A binder for CsoR, a copper-sensing transcriptional repressor from Bacillota, faces a chemically mixed site: helices that display oily side chains next to polar and charged ones. Covering such a surface means displacing water from both kinds.

The target sequence is: MTNSTPYSESKEDLMRRLKKIEGQVKGIQRMVENDKYCVDVLIQVAAVRAALNKVGTIVFEHHSRGCMRNAVENNNQEAAIEELIGVLAKFIK

The starting minibinder, 88 residues long, is: DHHKSSSSMDKFNIVMILMIVKLAVESGKSDDTLIKTIKKMLELLKDYDSEDSIRVRKVLERLLKKIENGDYDPEEIIEQISDLMKKI

The two are predicted to dock like this:
């Protein structure tokens, strides 16, 4: 699949976001070790989940845009849509 | 065994569903392709009870009816989907 968006720039942004998430997860580990109040831990878990959701949408957006652009050029939009649905199904099941 | 074990769906899954429908509309392919796409998305959503899942399902059902009746504006649909993604 051809992708006209420079992946190296998106990769740098994604790696930065993942490094921040790693720090957040380590923070949750310390909270659990120190028996912090469960509601405070859950708030941090929700924050990490939101951050991972953002990573996932960035990855999917770059993939889907490139996939569809190539499909339009080759008049293969239905096949590209089926591929994107297949990717989505992995996350839902 | 191949559907979720709880009634909620992750928000990013809902956003991805909306992105696929938006891309299908943007691609300008046939109404038949768009109808098939929306029906598949509705099938994925049918077992989920979250407020976001229900809201998206209702929007997609309305869009499906408009498309089946030939009474739709692609630009308006794209805007509606984009606005819905911001609310999720």
């Amino acid at each position: 699949m051809t992708n006209s968006t420079p992946y190296s720039e998106s990769k740098e942004d994604l790696m930065r976001r993942l490094k921040k998430i790693e720090g957040q997860v380590k923070g949750i580990q310390r909270m659990v070790e120190n028996d912090k109040y469960c509601v405070d831990v859950l708030i941090q878990v929700a924050a990490v989940r939101a951050a991972l959701n953002k990573v996932g949408t960035i990855v999917f957006e770059h993939h889907s845009r490139g996939c569809m652009r190539n499909a339009v050029e080759n008049n293969n939009q239905e096949a590209a849509i089926e591929e994107l649905i297949g990717v989505l199904a992995k996350f839902i099941k | 065994d191949h559907h979720k074990s709880s009634s909620s769906m992750d928000k990013f899954n809902i956003v991805m569903i909306l992105m696929i429908v938006k891309l299908a509309v943007e691609s300008g392919k046939s109404d038949d392709t768009l109808i098939k796409t929306i029906k598949k998305m509705l099938e994925l959503l049918k077992d989920y009870d979250s407020e976001d899942s229900i809201r998206v399902r209702k929007v997609l059902e309305r869009l499906l009816k408009k498309i089946e009746n030939g009474d739709y504006d692609p630009e308006e649909i794209i805007e509606q989907i984009s606005d819905l993604m911001k609310k999720i």

All structures and binding changes here are computed predictions, not measurements. Every swap alters the binder, and each design is compared with the baseline, the best design so far.

Binder Ile20, in the first helix, lies against target Phe60, Leu84, Ile85 and Leu88. Should Ile20 to Glu be carried forward?

Result: No; it is predicted to undermine binding. No reliable pose emerges, but the likely cost is placing a charge among hydrophobic side chains that cannot replace its water.

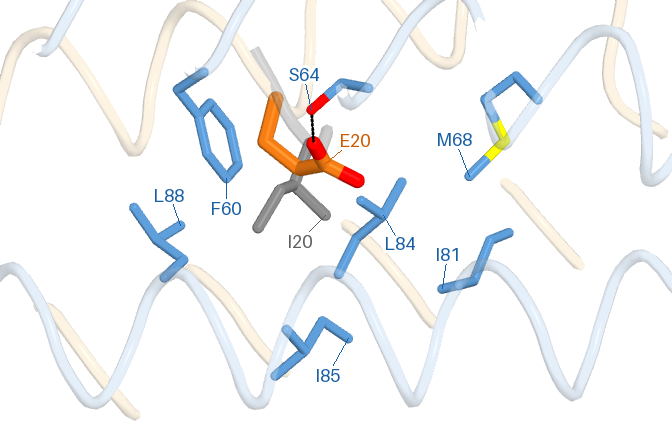
Ile20 to Glu near target Phe60, Leu84, Ile85 and Leu88, with the old side chain gray, the new one orange and target residues blue. The close-ups each come from a single predicted structure, whose polar contacts are dashed; the text follows the consensus of the predictions, so the two can differ.

Next door, binder Met19 touches target Phe60 and Glu61. Does the Met19 to Ile design bind less or more avidly than the baseline?

Result: More avidly, by prediction, and it becomes the baseline. Ile19 keeps both partners, while binder Asn13 gains a hydrogen bond to the backbone of target Phe91. Isoleucine may help because it has less flexibility to lose on binding.

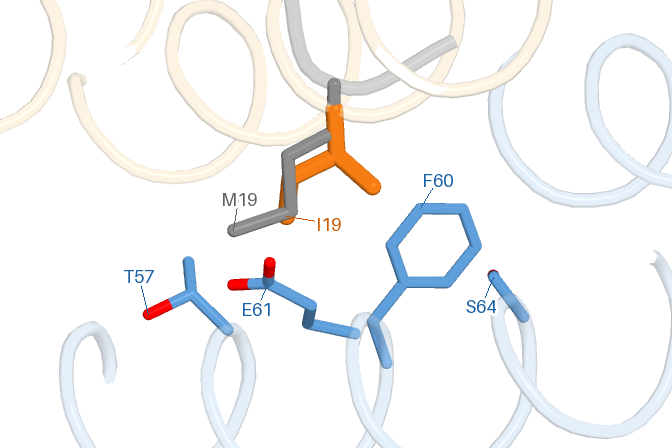
Met19 to Ile beside target Phe60 and Glu61.

Binder Ile17, also in the first helix, rests on target Leu88. Assume Ile17 to Tyr is introduced. Is binding predicted to drop?

Result: Yes, it is predicted to drop steeply, so Ile17 stays. The binder cannot be placed with confidence; perhaps the large ring does not fit where isoleucine does.

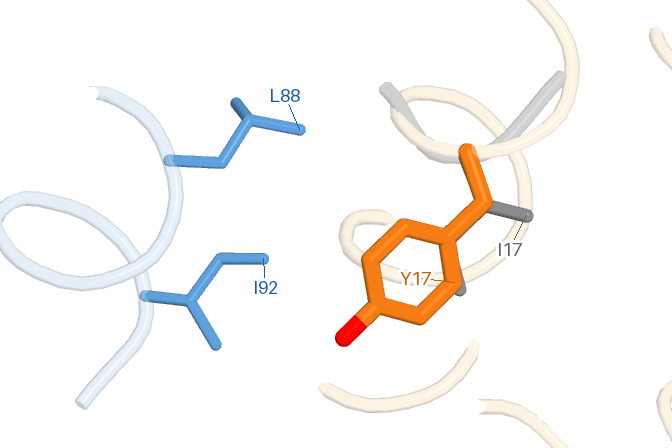
Ile17 to Tyr near target Leu88 and Ile92.

Along the first helix, Ile19 meets target Phe60 and Glu61, Glu26 forms a salt bridge with target Arg65, and Ser27 touches target Gln77. How would you characterise the joint impact of Ile19 to Leu, Glu26 to Ala and Ser27 to Lys?

Result: The modelled bound state is greatly destabilised, with no dependable pose, and the baseline stands. Removing an acid and adding a base near target Arg65 may be unfavourable, but no single swap can be blamed.

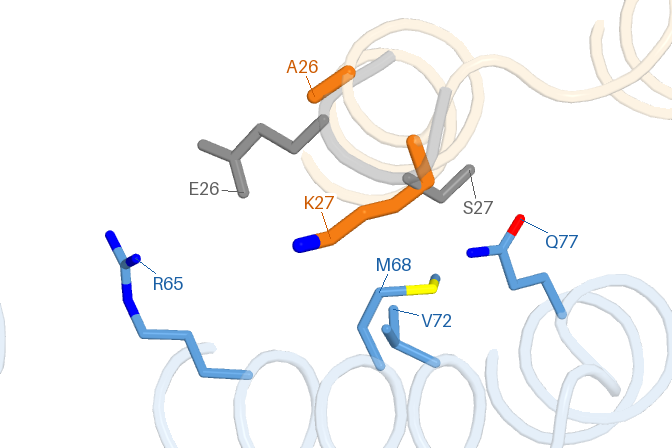
Glu26 to Ala and Ser27 to Lys near target Arg65, Met68, Val72 and Gln77.

Binder Ala24, in the first helix, only grazes target Ile81. Should Ala24 to Ile be adopted?

Result: No; it is expected to weaken binding. Ile24 does reach Ile81, but binder Asn13 loses target Phe91 and binder Ser27 loses target Gln77. The added bulk may nudge the helix away from those partners.

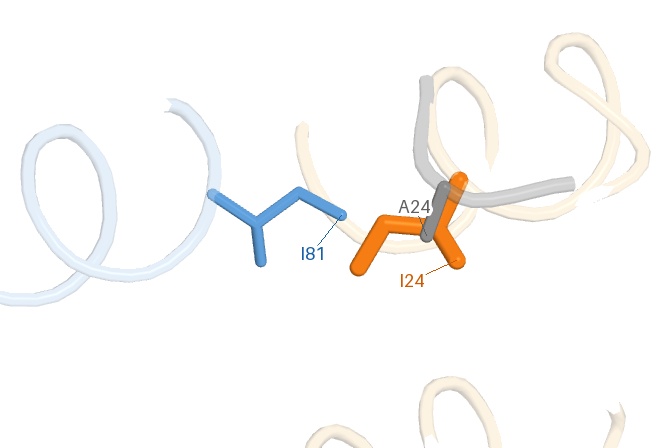
Ala24 to Ile opposite target Ile81.

Binder Gly28, in the loop after the first helix, makes no lasting contact with the target. Does Gly28 to Leu make binding less or more avid?

Result: More avid, as computed, and the swap is kept. Leu28 settles against target Gln77, Glu78 and Ile81. At the helix's other end, binder Ser8 replaces Asp10 in hydrogen bonding to target Asn53, while Met9 and Asn13 each give up a contact. The newly covered surface probably outweighs those losses.

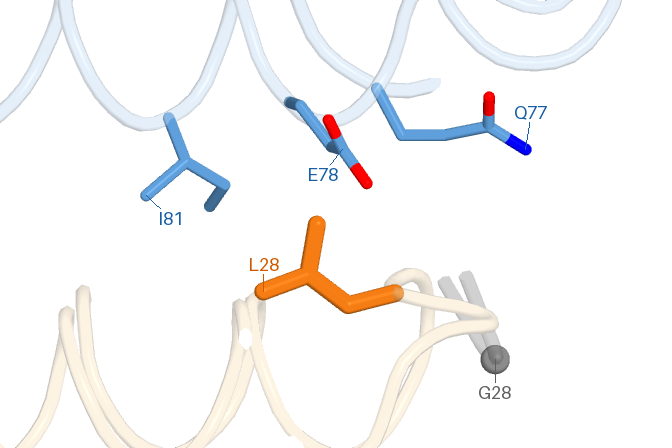
Gly28 to Leu with target Gln77, Glu78 and Ile81.

Binder Asn13, in the first helix, now leans on target Ile92. Suppose Asn13 to Ile is made. Is binding predicted to fall?

Result: No, it is predicted to rise, and Ile13 joins the baseline. It touches target Leu88, Phe91 and Ile92, and binder Met41 also reaches Leu88. A nonpolar side chain plausibly suits this oily patch better than an amide does.

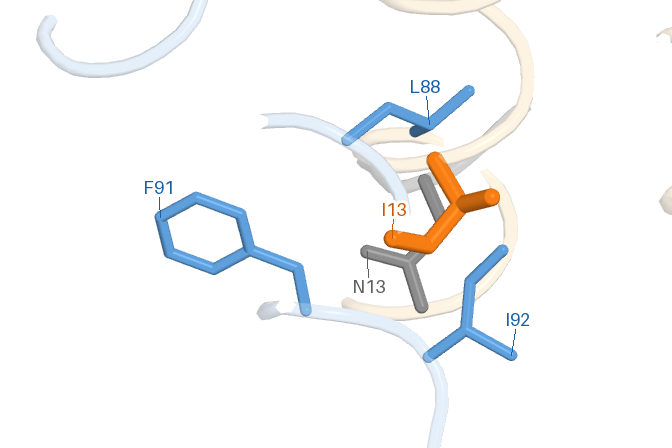
Asn13 to Ile beside target Leu88, Phe91 and Ile92.

Asp1, at the binder's amino terminus, has no regular partner on the target. What does Asp1 to Ser do to the bound state?

Result: The computed bound state is essentially unaltered, and Asp1 remains. Serine finds no partner either, which likely explains the indifference.

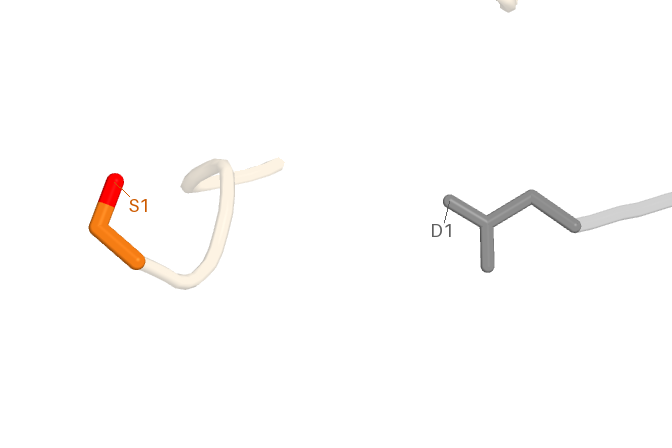
Asp1 to Ser, with the old binder overlaid on the new pose and no target residue close enough to draw.

Early in the first helix, Ser8 hydrogen bonds to target Asn53 through both side chain and backbone. Should Ser8 to Glu go forward?

Result: Optional; predicted binding is about level, and Ser8 stays. Glu8 keeps the backbone bond and touches target Ala50, perhaps offsetting the lost side-chain bond.

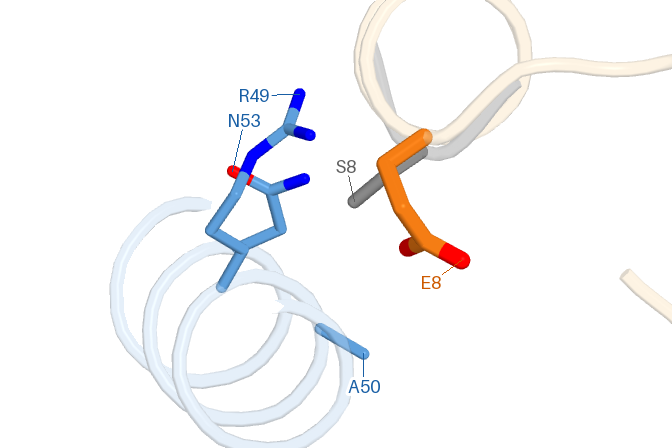
Ser8 to Glu near target Arg49, Ala50 and Asn53.

Binder Ile19 still sits against target Phe60 and Glu61. Would Ile19 to Arg give less or more avid binding?

Result: Far less avid, by prediction, so Ile19 is retained. Arg19 keeps both partners and forms a salt bridge with Glu61, but brings its positive charge close to target Arg65. Binder Val15 also loses target Thr57, and Ser8 its backbone bond to target Asn53. Repulsion and disturbed packing seem to cost more than the bridge earns.

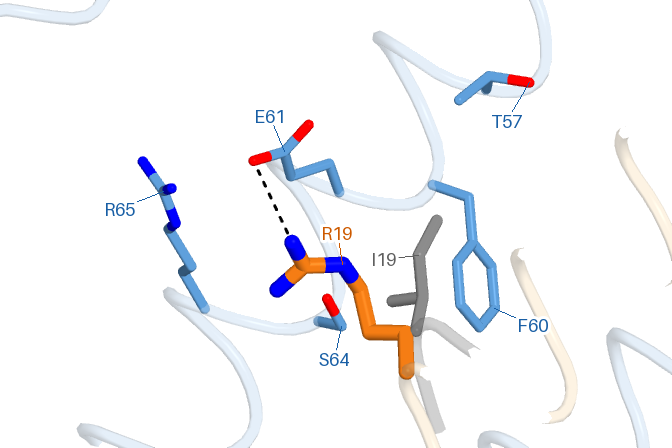
Ile19 to Arg among target Phe60, Glu61 and Arg65.

Midway along the first helix, Met16 contacts target Phe60, Leu88 and Phe91. Assume Met16 to Trp is introduced. Is binding expected to drop?

Result: No, it is expected to stay about level, and Met16 remains. The ring keeps those partners, adds target Gly56 and Thr57, and hydrogen bonds to Thr57. However, binder Phe12 loses Thr57 and Phe91, and Ser8 loses a bond to target Asn53, so gains and losses may cancel.

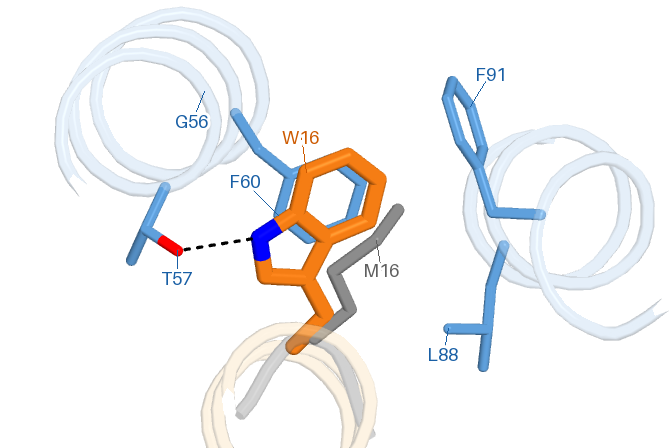
Met16 to Trp with target Gly56, Thr57, Phe60, Leu88 and Phe91.

In the binder's second helix, Thr33 touches target Glu78. How would you describe the effect of Thr33 to Ala?

Result: The modelled bound state is little changed, and the baseline holds. Alanine still reaches Glu78, suggesting that the hydroxyl is dispensable, although binder Lys29 loses its hydrogen bond to target Asn75.

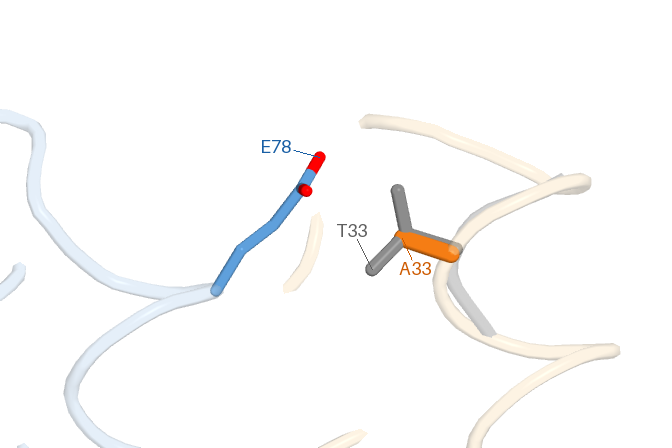
Thr33 to Ala beside target Glu78.

Ser27, ending the first helix, now just brushes target Met68, Val72 and Gln77. Is Ser27 to Asn worth keeping?

Result: Optional; computed binding seems unaffected, and the swap is set aside. Asn27 engages Met68 as binder Leu23 lets go of it, which looks like an even trade, though binder Ile20 also gains target Ile81.

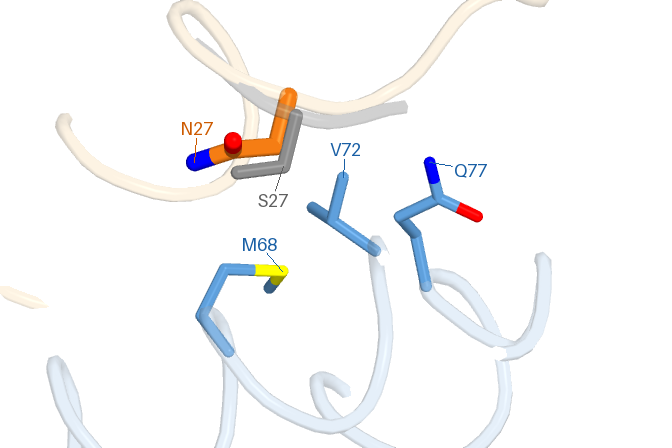
Ser27 to Asn near target Met68, Val72 and Gln77.

Binder Ile20 remains surrounded by target Phe60, Leu84, Ile85 and Leu88. Does the Ile20 to Tyr design bind less or more avidly?

Result: Much less avidly, as predicted, with no trustworthy pose, so Ile20 stays. Since glutamate also fares poorly, this spot appears to need a side chain both nonpolar and moderate in size.

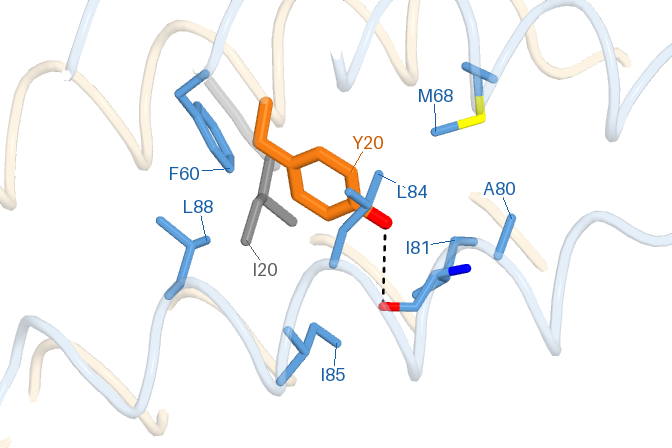
Ile20 to Tyr among target Phe60, Leu84, Ile85 and Leu88.

In the first helix, Met9 skims target Asn53, Leu23 rests on target Ser64, Arg65 and Met68, and Ser27 hardly reaches target Met68, Val72 and Gln77. Assume Met9 to Asp, Leu23 to Tyr and Ser27 to Val arrive together. Is binding predicted to drop?

Result: No, it is predicted to rise, and all three enter the baseline. Asp9 forms a salt bridge with target Arg49 and a hydrogen bond to Asn53. Tyr23 keeps leucine's partners and hydrogen bonds to target Glu61, while Val27 nestles against target Met68, Val72, Gln77 and Ile81. Binder Lys22 no longer crowds the like-charged Arg65, though binder Glu26 loses its bridge there. Each swap plausibly suits its surroundings, but their contributions cannot be separated.

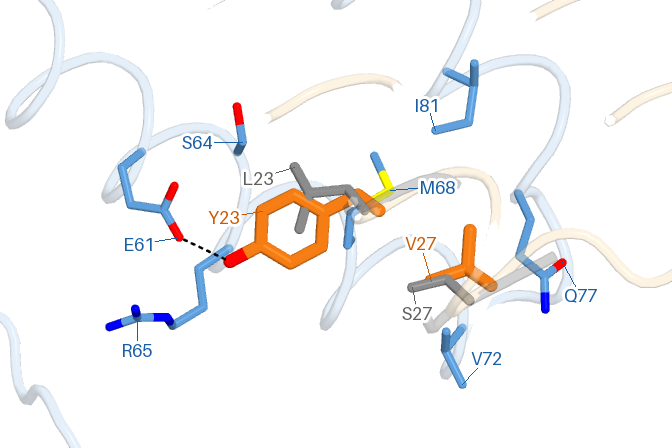
Leu23 to Tyr and Ser27 to Val with target Glu61, Arg65, Met68, Val72 and Ile81.

Binder Ser8 contacts target Ala50 and Asn53, Ile13 meets target Leu88, Phe91 and Ile92, and Val27 holds the patch just described. How do Ser8 to Leu, Ile13 to Phe and Val27 to Ala together affect the bound state?

Result: It is predicted to be strongly destabilised, and none is kept. Leu8 reaches target Arg49, but both it and binder Asp9 lack the earlier side-chain bonds to Asn53. Phe13 misses Phe91, and Ala27 makes only a backbone hydrogen bond to target Gln77. Lost packing and lost bonds may both contribute.

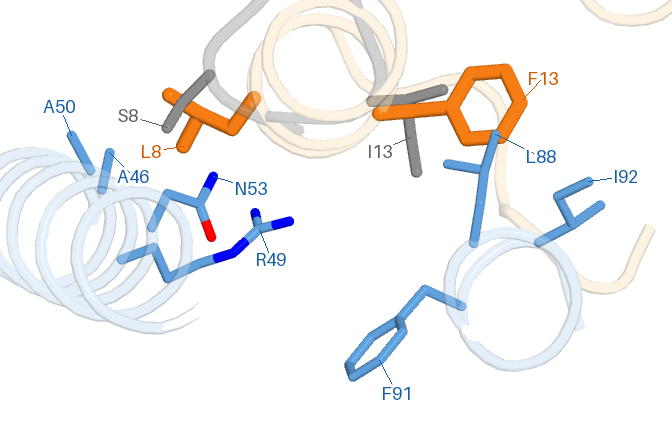
Ser8 to Leu and Ile13 to Phe near target Arg49, Asn53, Leu88, Phe91 and Ile92.

First-helix Val15 touches target Thr57. In the second helix, Thr33 now hydrogen bonds to target Glu78, and Met41 lies on target Ile85 and Leu88. Should Val15 to Thr, Thr33 to Ala and Met41 to Leu go forward?

Result: Optional; predicted binding hardly moves, and the baseline stands. Thr15 and Ala33 still touch their partners, without the hydrogen bond, while Leu41 makes only faint contact. New contacts from binder Thr37 to target Ile81 and binder Tyr48 to target Ile92 may compensate.

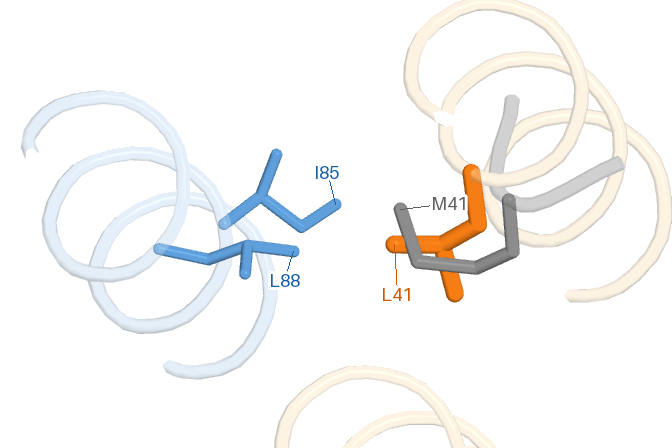
Met41 to Leu beside target Ile85 and Leu88.

The best design overall carries Met9 to Asp, Asn13 to Ile, Met19 to Ile, Leu23 to Tyr, Ser27 to Val and Gly28 to Leu. It is predicted to bind far better than the start, with a confidently modelled interface.

Its sequence is: DHHKSSSSDDKFIIVMILIIVKYAVEVLKSDDTLIKTIKKMLELLKDYDSEDSIRVRKVLERLLKKIENGDYDPEEIIEQISDLMKKI

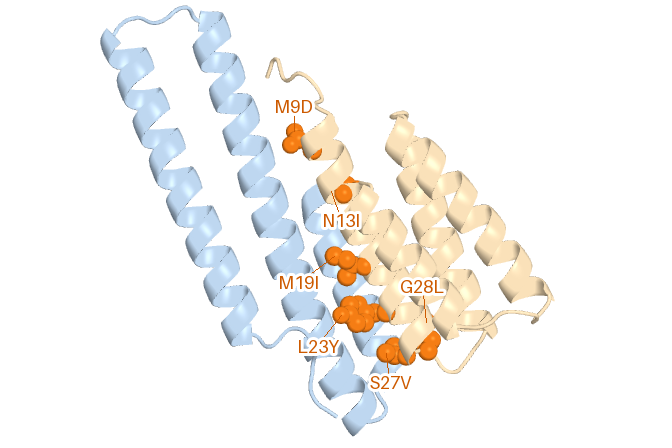
The whole final complex, with the target pale blue, the binder pale orange and side chains that differ from the start as orange spheres.

Against CsoR, the predictions favour a hydrophobic helix face, with binder Phe12, Ile13, Met16, Ile17, Ile19 and Ile20 covering target Phe60, Leu84, Ile85, Leu88, Phe91 and Ile92, supported by Met41 and Leu44 from the second helix. Isoleucine suits binder positions 13, 17, 19 and 20, position 16 also accepts tryptophan, and Leu28 extends the cover to target Ile81. Binder Asp9, Tyr23 and Val27 are favoured as a set: an acid for target Arg49, a hydrogen-bonding ring for Glu61 and a small hydrophobe for Met68 and Val72.

The predictions disfavour tyrosine at binder positions 17 and 20, glutamate at 20, arginine at 19 and the bulk of isoleucine at 24. They reward matching the size and chemistry of each patch more reliably than simply adding a contact.